# Side-chain swaps in a nanobody against general transcription factor IIH subunit 1

The target was general transcription factor IIH subunit 1: GISPLPVSAMASLSEEVLLVVKKVRQKKQDGTLYLMAERIAWGPEGKDRFTVSHLYADIRCQKISPDGKSKIQLQLVLHTGESTTFHFSNESTALKDREAAKELLQQLLPKFKKKANKELEEKNRYDCWLS

The starting nanobody, numbered sequentially along its chain, was: QVQLQESGGGLVQAGGSLRLSCAASGRTSSIKAMGWFRQAPGTEREFVAAINWSLGITYYADSVKGRFTISIDKAKNTVYLQMNSLKPEDTAVYYCAASTSSYYGGEYDYWGQGTQVTVSS

Computed backbone of the complex, before any changes:
């Protein structure tokens, strides 16, 4: 579920934290996902630094795993075409955790969208939902 | 240090609408989020909706998604809950709450006295 913000994470962050989700895997490592005012970040369990960090402005869209799949996942697709996938692995709360992150990103991504070539975006429209 | 006063509760028929207001006073500059909780007799208090003060990010419980809308008026230090398509199970005392943390799952530090909403069938 939704966890209290750890004191050490607050001390290492200069940025407002909006959501902390524990038991999120990245490349088969357990860790903690943070949605902050301007970026989404992830750090492995037992470490007090991030090994994944993306500004919302750099994210093109998000995709989620289909309903009924055994793995509850959320993927970030960057404007570069690169992607990062998070696996929500808390046995009792994974779906709610993913939904909380998804809903927050739906609100955050549009707020930080960089000015882009509108012609190129229209031609290269992704099968992603952006509100 | 922060006082919260709810208003707008009352009796309404199922399918109807009601708008709750919550005015904050005192040291309101410390508020980072405001929200609504509700409690029916014999049940635990449950989260309804919240809004982040600086960014306007909104959060809703599944049971009210699509029917309720939370909003703020920063100039009046007031949060609103527009409740549409009301059902008898929405009957509860509704509490306004404020938090000094913008963290979605964080604790709420200040609470109002509550306003009764009753939805008749």
């Amino acid at each position: 579920g939704i966890s209290p913000l750890p004191v050490s994470a607050m001390a290492s962050l200069s940025e407002e934290v909006l959501l902390v989700v524990k038991k999120v895997r990245q490349k088969k490592q357990d860790g903690t996902l943070y949605l902050m005012a301007e970026r989404i970040a992830w750090g492995p369990e037992g470490k007090d630094r991030f090994t994944v960090s993306h500004l919302y402005a750099d994210i093109r869209c998000q995709k989620i795993s289909p309903d009924g799949k055994s793995k509850i996942q959320l993927q970030l697709v960057l404007h570069t075409g690169e992607s990062t996938t998070f696996h929500f692995s808390n046995e009792s709360t994974a779906l709610k955790d993913r939904e909380a992150a998804k809903e927050l990103l739906q609100q955050l991504l549009p707020k930080f969208k960089k000015k882009a070539n509108k012609e190129l975006e229209e031609k290269n429209r992704y099968d992603c939902w952006l509100s | 240090q922060v006082q919260l006063q709810e208003s707008g509760g009352g009796l309404v028929q199922a399918g109807g609408s009601l708008r709750l207001s919550c005015a904050a006073s005192g040291r309101t500059s410390s508020i980072k989020a405001m929200g609504w909780f509700r409690q029916a007799p014999g049940t635990e208090r449950e989260f309804v909706a919240a809004i982040n003060w600086s960014l306007g990010i909104t959060y809703y419980a599944d049971s009210v998604k699509g029917r309720f809308t939370i909003s703020i008026d920063k100039a009046k230090n007031t949060v609103y809950l527009q409740m549409n398509s009301l059902k008898p199970e929405d009957t509860a005392v509704y509490y306004c709450a404020a938090s000094t943390s913008s963290y979605y799952g964080g604790e709420y530090d200040y609470w109002g006295q509550g306003t009764q909403v009753t939805v008749s069938s």

All structures and changes in binding described here were computed, not measured.

## Trial 1. Y59W

Our model estimated that Y59W, in CDR2, left binding about the same. The binder's Tyr59 packed against Leu104 on a target helix, and tryptophan did likewise. Either aromatic ring appeared able to cover this leucine, and the starting design remained the template.

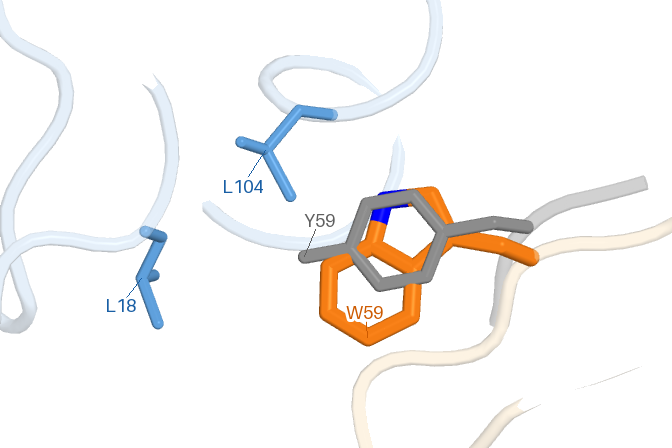
Y59W is shown near target Leu18 and Leu104, with the old side chain in gray, the new one in orange and target residues in blue. These views use one predicted model apiece and draw its polar contacts as dashes; the text counts only contacts that most of the models share.

## Trial 2. Y108F

Y108F, in CDR3, was flagged as a possible affinity gain. The swap removed a hydroxyl group, but neither ring made lasting contact with the target, so the contacts did not explain the improvement. Phe108 was carried into the template.

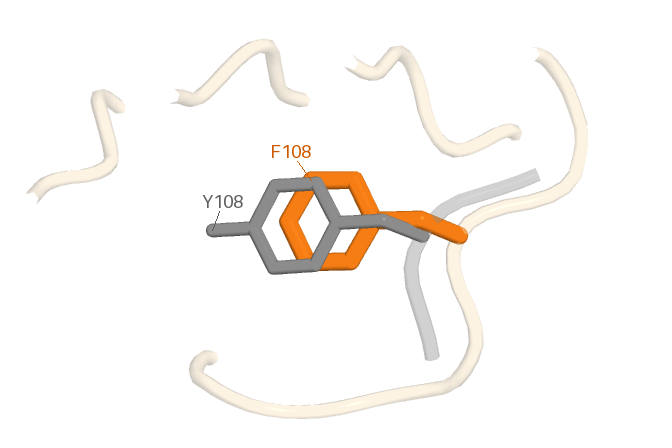
Y108F is shown with no target residue close enough to be drawn.

## Trial 3. S54N

With S54N in CDR2, affinity was expected to hold steady. The binder's Ser54 hydrogen-bonded to Glu16 in a target loop, whereas asparagine only grazed it. That bond seemed dispensable when another small polar residue took the position, but the template kept serine.

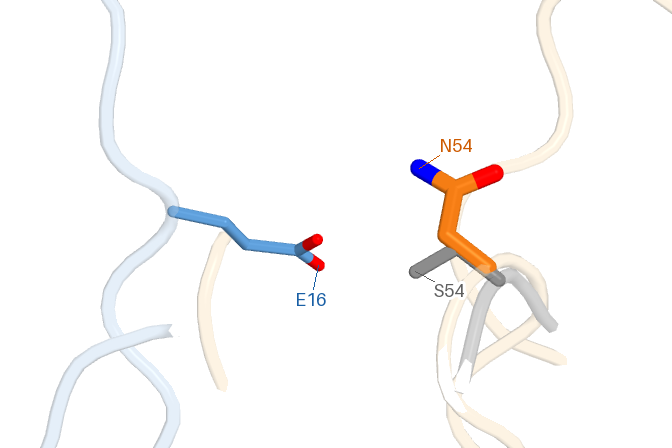
S54N is shown beside target Glu16.

## Trial 4. Y59V

The Y59V variant's modelled grip was far looser than the template's. In this template, Tyr59 hydrogen-bonded to the backbone of target Leu18 as well as packing against Leu104. Valine lost the bond and scarcely reached Leu104, and new packing of the binder's Tyr104 on that leucine did not compensate. Since tryptophan had been tolerated, the position probably needed a large ring's reach. Tyr59 stayed.

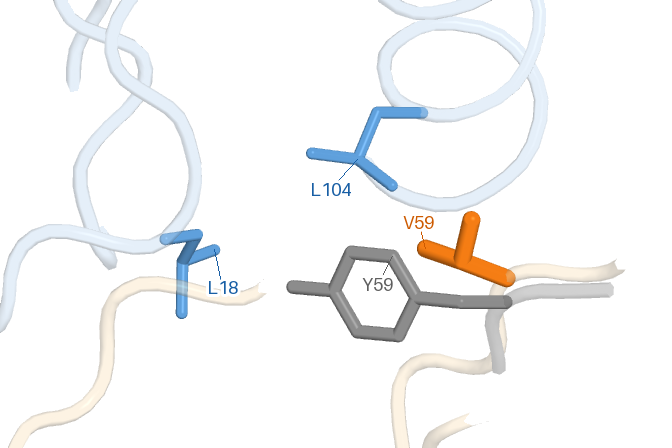
Y59V is shown with target Leu18 and Leu104.

## Trial 5. I57F

Our model estimated that I57F, in CDR2, greatly diminished binding. The binder's Ile57 nestled against Gln107, Leu108 and Lys111 on a target helix, but the variant could not be placed on the target with confidence. A rigid ring may have been too bulky for a site that suited a branched aliphatic chain. The swap was discarded.

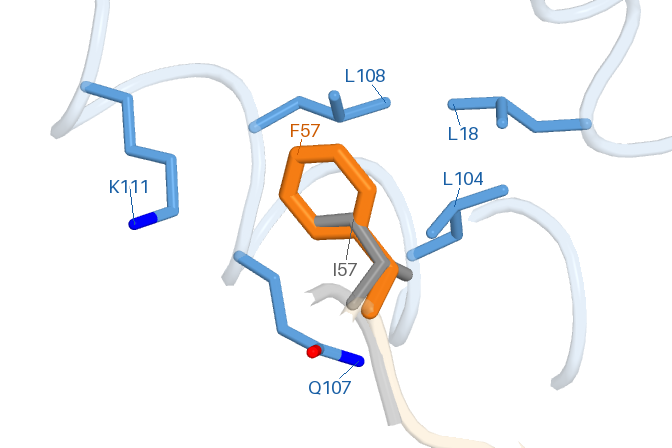
I57F is shown with target Leu18, Leu104, Gln107, Leu108 and Lys111.

## Trial 6. Y104H

Y104H, in CDR3, was predicted to make little difference to affinity. The binder's Tyr104 lay against target Leu19, while histidine lay against Val17, Leu18 and Val20. The smaller ring seemed to exchange one set of hydrophobic neighbors for another of similar value, and the template was unchanged.

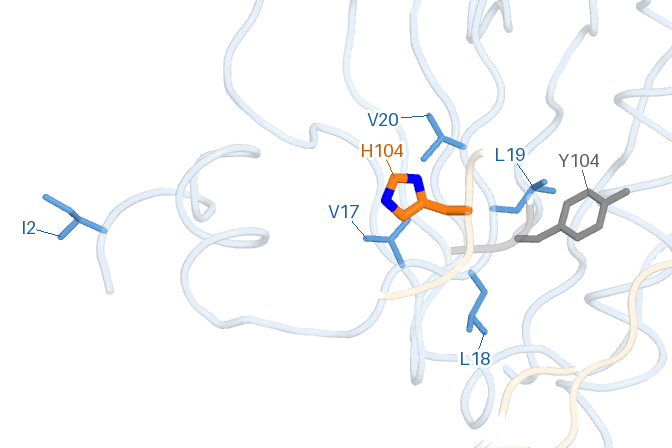
Y104H is shown with target Ile2, Val17, Leu18, Leu19 and Val20.

## Trial 7. S54Y

With S54Y, affinity was expected to fall. Tyrosine gave up serine's hydrogen bond to target Glu16 and only brushed that residue. Asparagine had lost the same bond without penalty, so the ring's bulk was the likelier cause. Ser54 was retained.

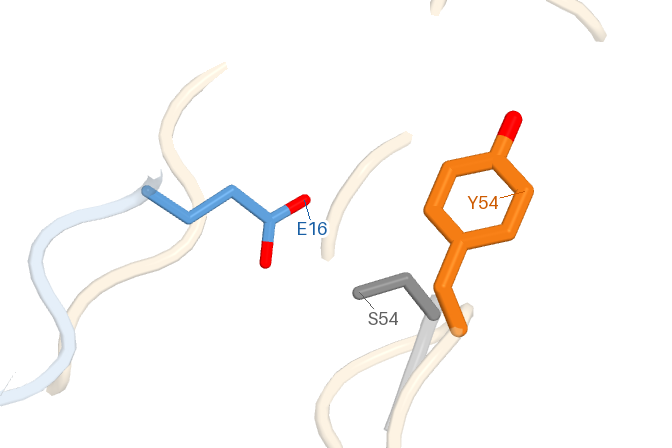
S54Y is shown beside target Glu16.

## Trial 8. S102T

The computed grip of the CDR3 variant S102T was about as tight as before. The binder's Ser102 hydrogen-bonded to the backbone of target Val17. Threonine packed against Glu16 instead, while the binder's Tyr103 gained packing on Val17 and Val20. These changes may have offset one another, and the swap was not adopted.

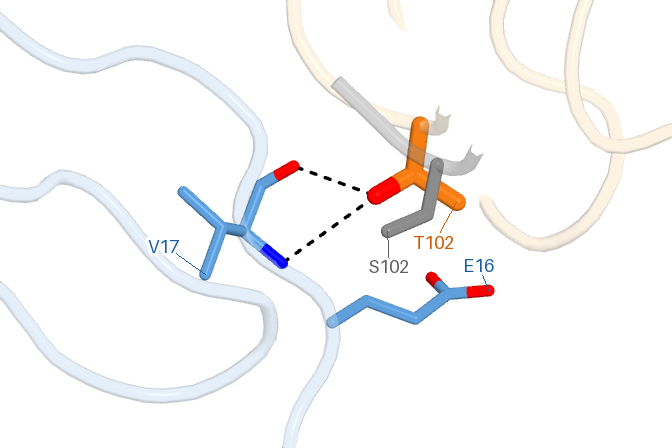
S102T is shown with target Glu16 and Val17.

## Trial 9. A33Y

Our model estimated that A33Y, in CDR1, boosted binding. Alanine had no persistent contact with the target, and tyrosine only lightly touched Glu16, Val17 and Leu18. The larger change was in CDR3, where Ser102 and Tyr104 gained backbone-to-backbone hydrogen bonds with target Val17, and Tyr103 packed against it. The new ring may therefore have helped seat CDR3 along the target's main chain. Tyr33 joined Phe108 in the template.

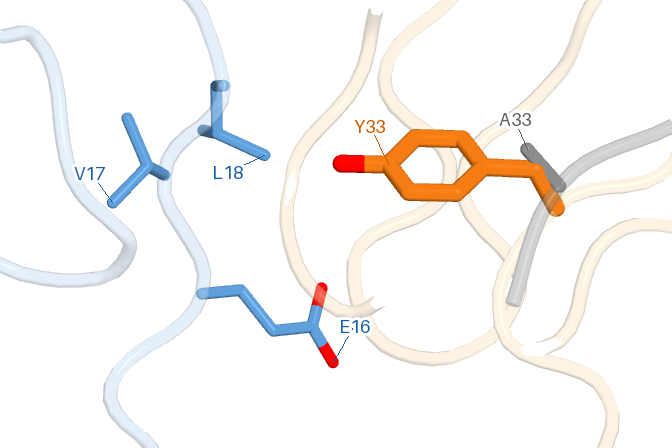
A33Y is shown with target Glu16, Val17 and Leu18.

## Trial 10. Y103P

Y103P, in CDR3, was flagged for a large predicted loss of affinity. The binder's Tyr103 packed against target Val17 and Val20, whereas proline made no stable contact. The flanking Ser102 and Tyr104 also lost their backbone bonds to Val17, and Tyr104 came away from target Leu18. Proline both removed an aromatic surface and restricted the backbone, which probably disturbed the whole segment. Tyr103 was kept.

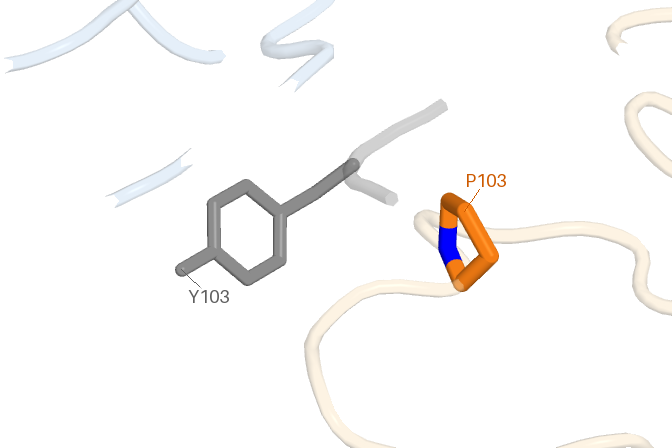
Y103P is shown with the old binder laid onto the new pose and no target residue near enough to be drawn.

## Trial 11. Y33D

With Y33D, affinity was expected to drop sharply. The binder's Tyr33 sat at the edge of target Glu16, Val17 and Leu18, but the aspartate variant had no reliably modelled position on the target. A carboxylate would plausibly be unwelcome beside a glutamate and hydrophobic side chains. The template kept Tyr33.

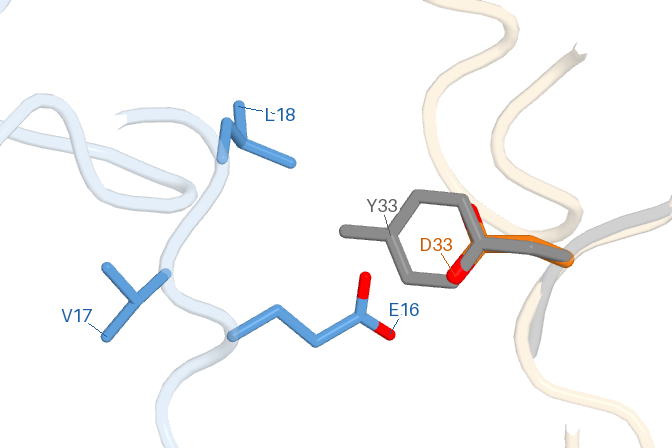
Y33D is shown with target Glu16, Val17 and Leu18, the variant having been laid onto the earlier design's pose.

## Trial 12. S102D

The S102D variant's predicted grip was looser than before. The binder's Ser102 packed against target Glu16 and made a backbone-to-backbone bond with Val17. Aspartate preserved the bond but brought a negative charge close to Glu16. Because neutral threonine had been tolerated, repulsion was the likely explanation. The swap was dropped.

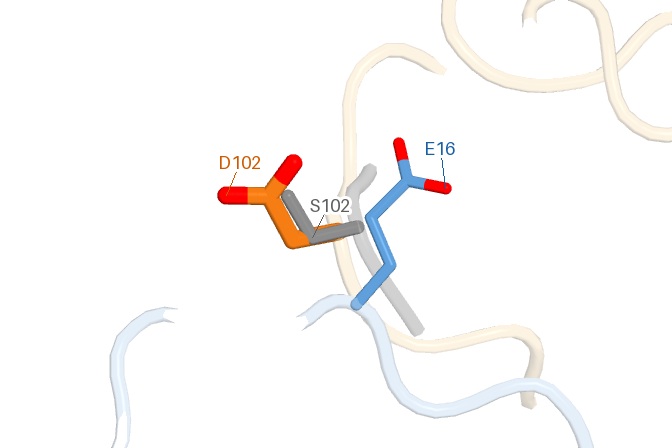
S102D is shown beside target Glu16.

## Trial 13. Y33W

Our model estimated that Y33W severely weakened binding. Where tyrosine had skimmed target Glu16, Val17 and Leu18, tryptophan grazed only Leu18. The binder's Tyr59 lost its hydrogen bond to the Leu18 backbone, Ser102 lost its backbone bond to Val17, and the backbone of Tyr104 switched partners from Val17 to Leu18. The larger ring seemed to push CDR3 out of register, so aromatic character alone was not enough. Tyr33 remained.

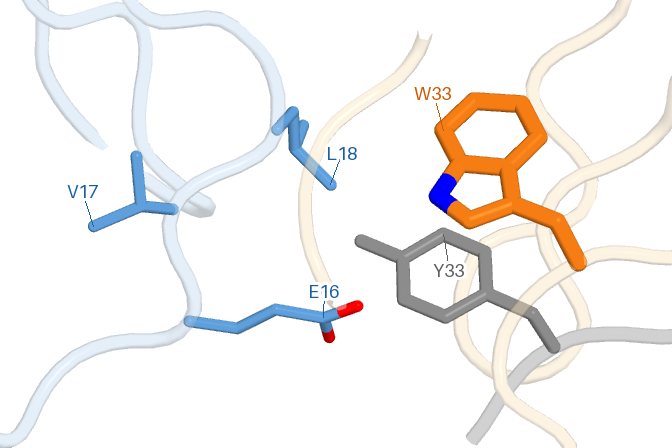
Y33W is shown with target Glu16, Val17 and Leu18.

## Trial 14. Y104R

Y104R was flagged for a steep predicted loss of affinity. The binder's Tyr104 made a backbone bond with target Val17 and packed against Leu18. Arginine made only glancing contact with Ile2, Val17 and Leu18, and Ser102 also lost its backbone bond to Val17. Histidine had been tolerated in an earlier template, suggesting that a ring suited this hydrophobic stretch better than a flexible, charged chain. The template was unchanged.

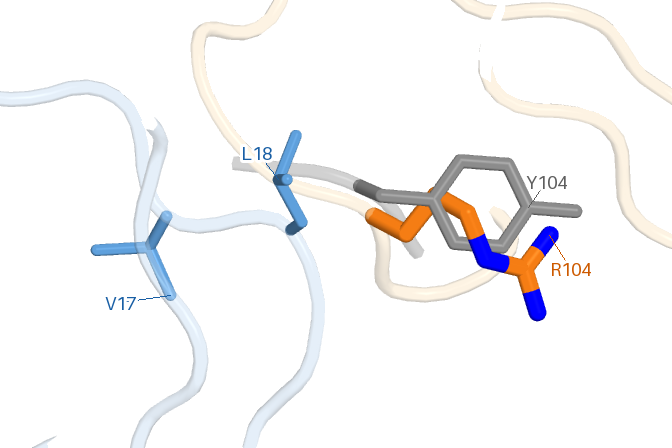
Y104R is shown with target Val17 and Leu18.

## Trial 15. S102R

With S102R, affinity was expected to rise. Arginine kept serine's packing against target Glu16 and its backbone bond with Val17, and added hydrogen bonds to the backbones of Leu13 and Glu15. Its length and donor groups probably let it reach carbonyls that shorter residues could not. Positive charge may also have suited this acidic loop, consistent with the aspartate result, although no salt bridge was seen. Arg102 was carried forward.

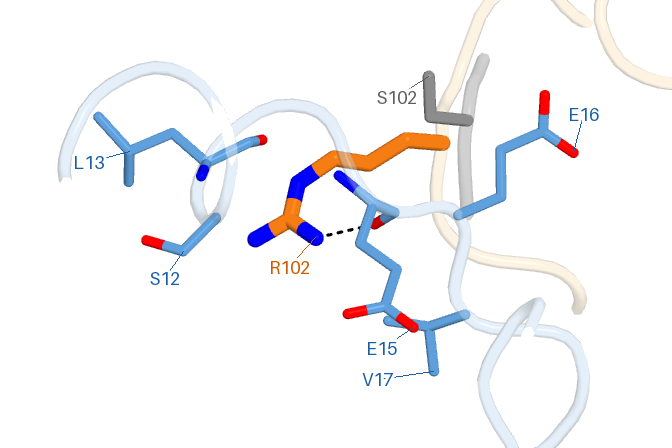
S102R is shown with target Ser12, Leu13, Glu15, Glu16 and Val17.

## The final design and the target's preferences

The best design, A33Y+S102R+Y108F, was predicted to bind far better than the starting nanobody, with a confidently modelled interface: QVQLQESGGGLVQAGGSLRLSCAASGRTSSIKYMGWFRQAPGTEREFVAAINWSLGITYYADSVKGRFTISIDKAKNTVYLQMNSLKPEDTAVYYCAASTSRYYGGEFDYWGQGTQVTVSS

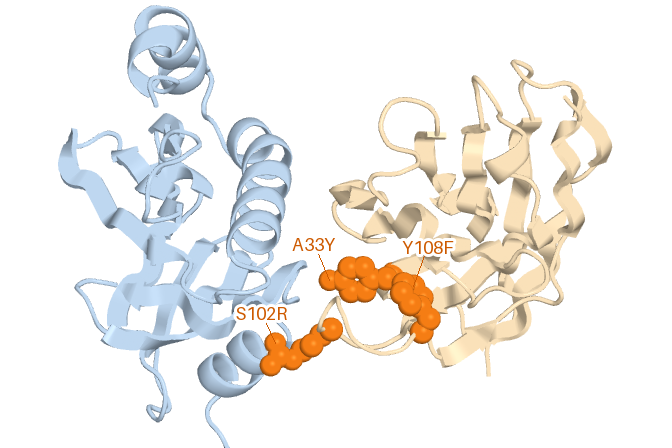
The final complex is shown with the target in pale blue, the binder in pale orange and the side chains that differ from the start as orange spheres.

The predictions favored a binder that held a target helix with CDR2 and the Leu13–Val20 segment mainly with CDR3. On the helix side, they preferred isoleucine to phenylalanine at binder position 57, and a large aromatic residue at 59 to cover target Leu104. The binder's Leu55 packed against Leu18 and Ala37, Thr58 hydrogen-bonded to Gln107, Lys65 formed a salt bridge with Glu103, and Asn52 hydrogen-bonded to Glu16, although these binder positions were never varied.

Along the Leu13–Val20 segment, the predictions favored preserving the backbone bonds from binder positions 102 and 104 to target Val17. The preferred side chains were arginine at 102, tyrosine at 103, a ring at 104 and a small polar residue at 54. Tyrosine was the best residue tried at 33, and in the final model it hydrogen-bonded to the Val17 backbone. Phenylalanine was favored at 108 without any evident contact.

The predictions argued against negative charge near target Glu16 at binder positions 33 and 102, oversized rings at 33, 54 and 57, a short side chain at 59, proline at 103 and arginine at 104.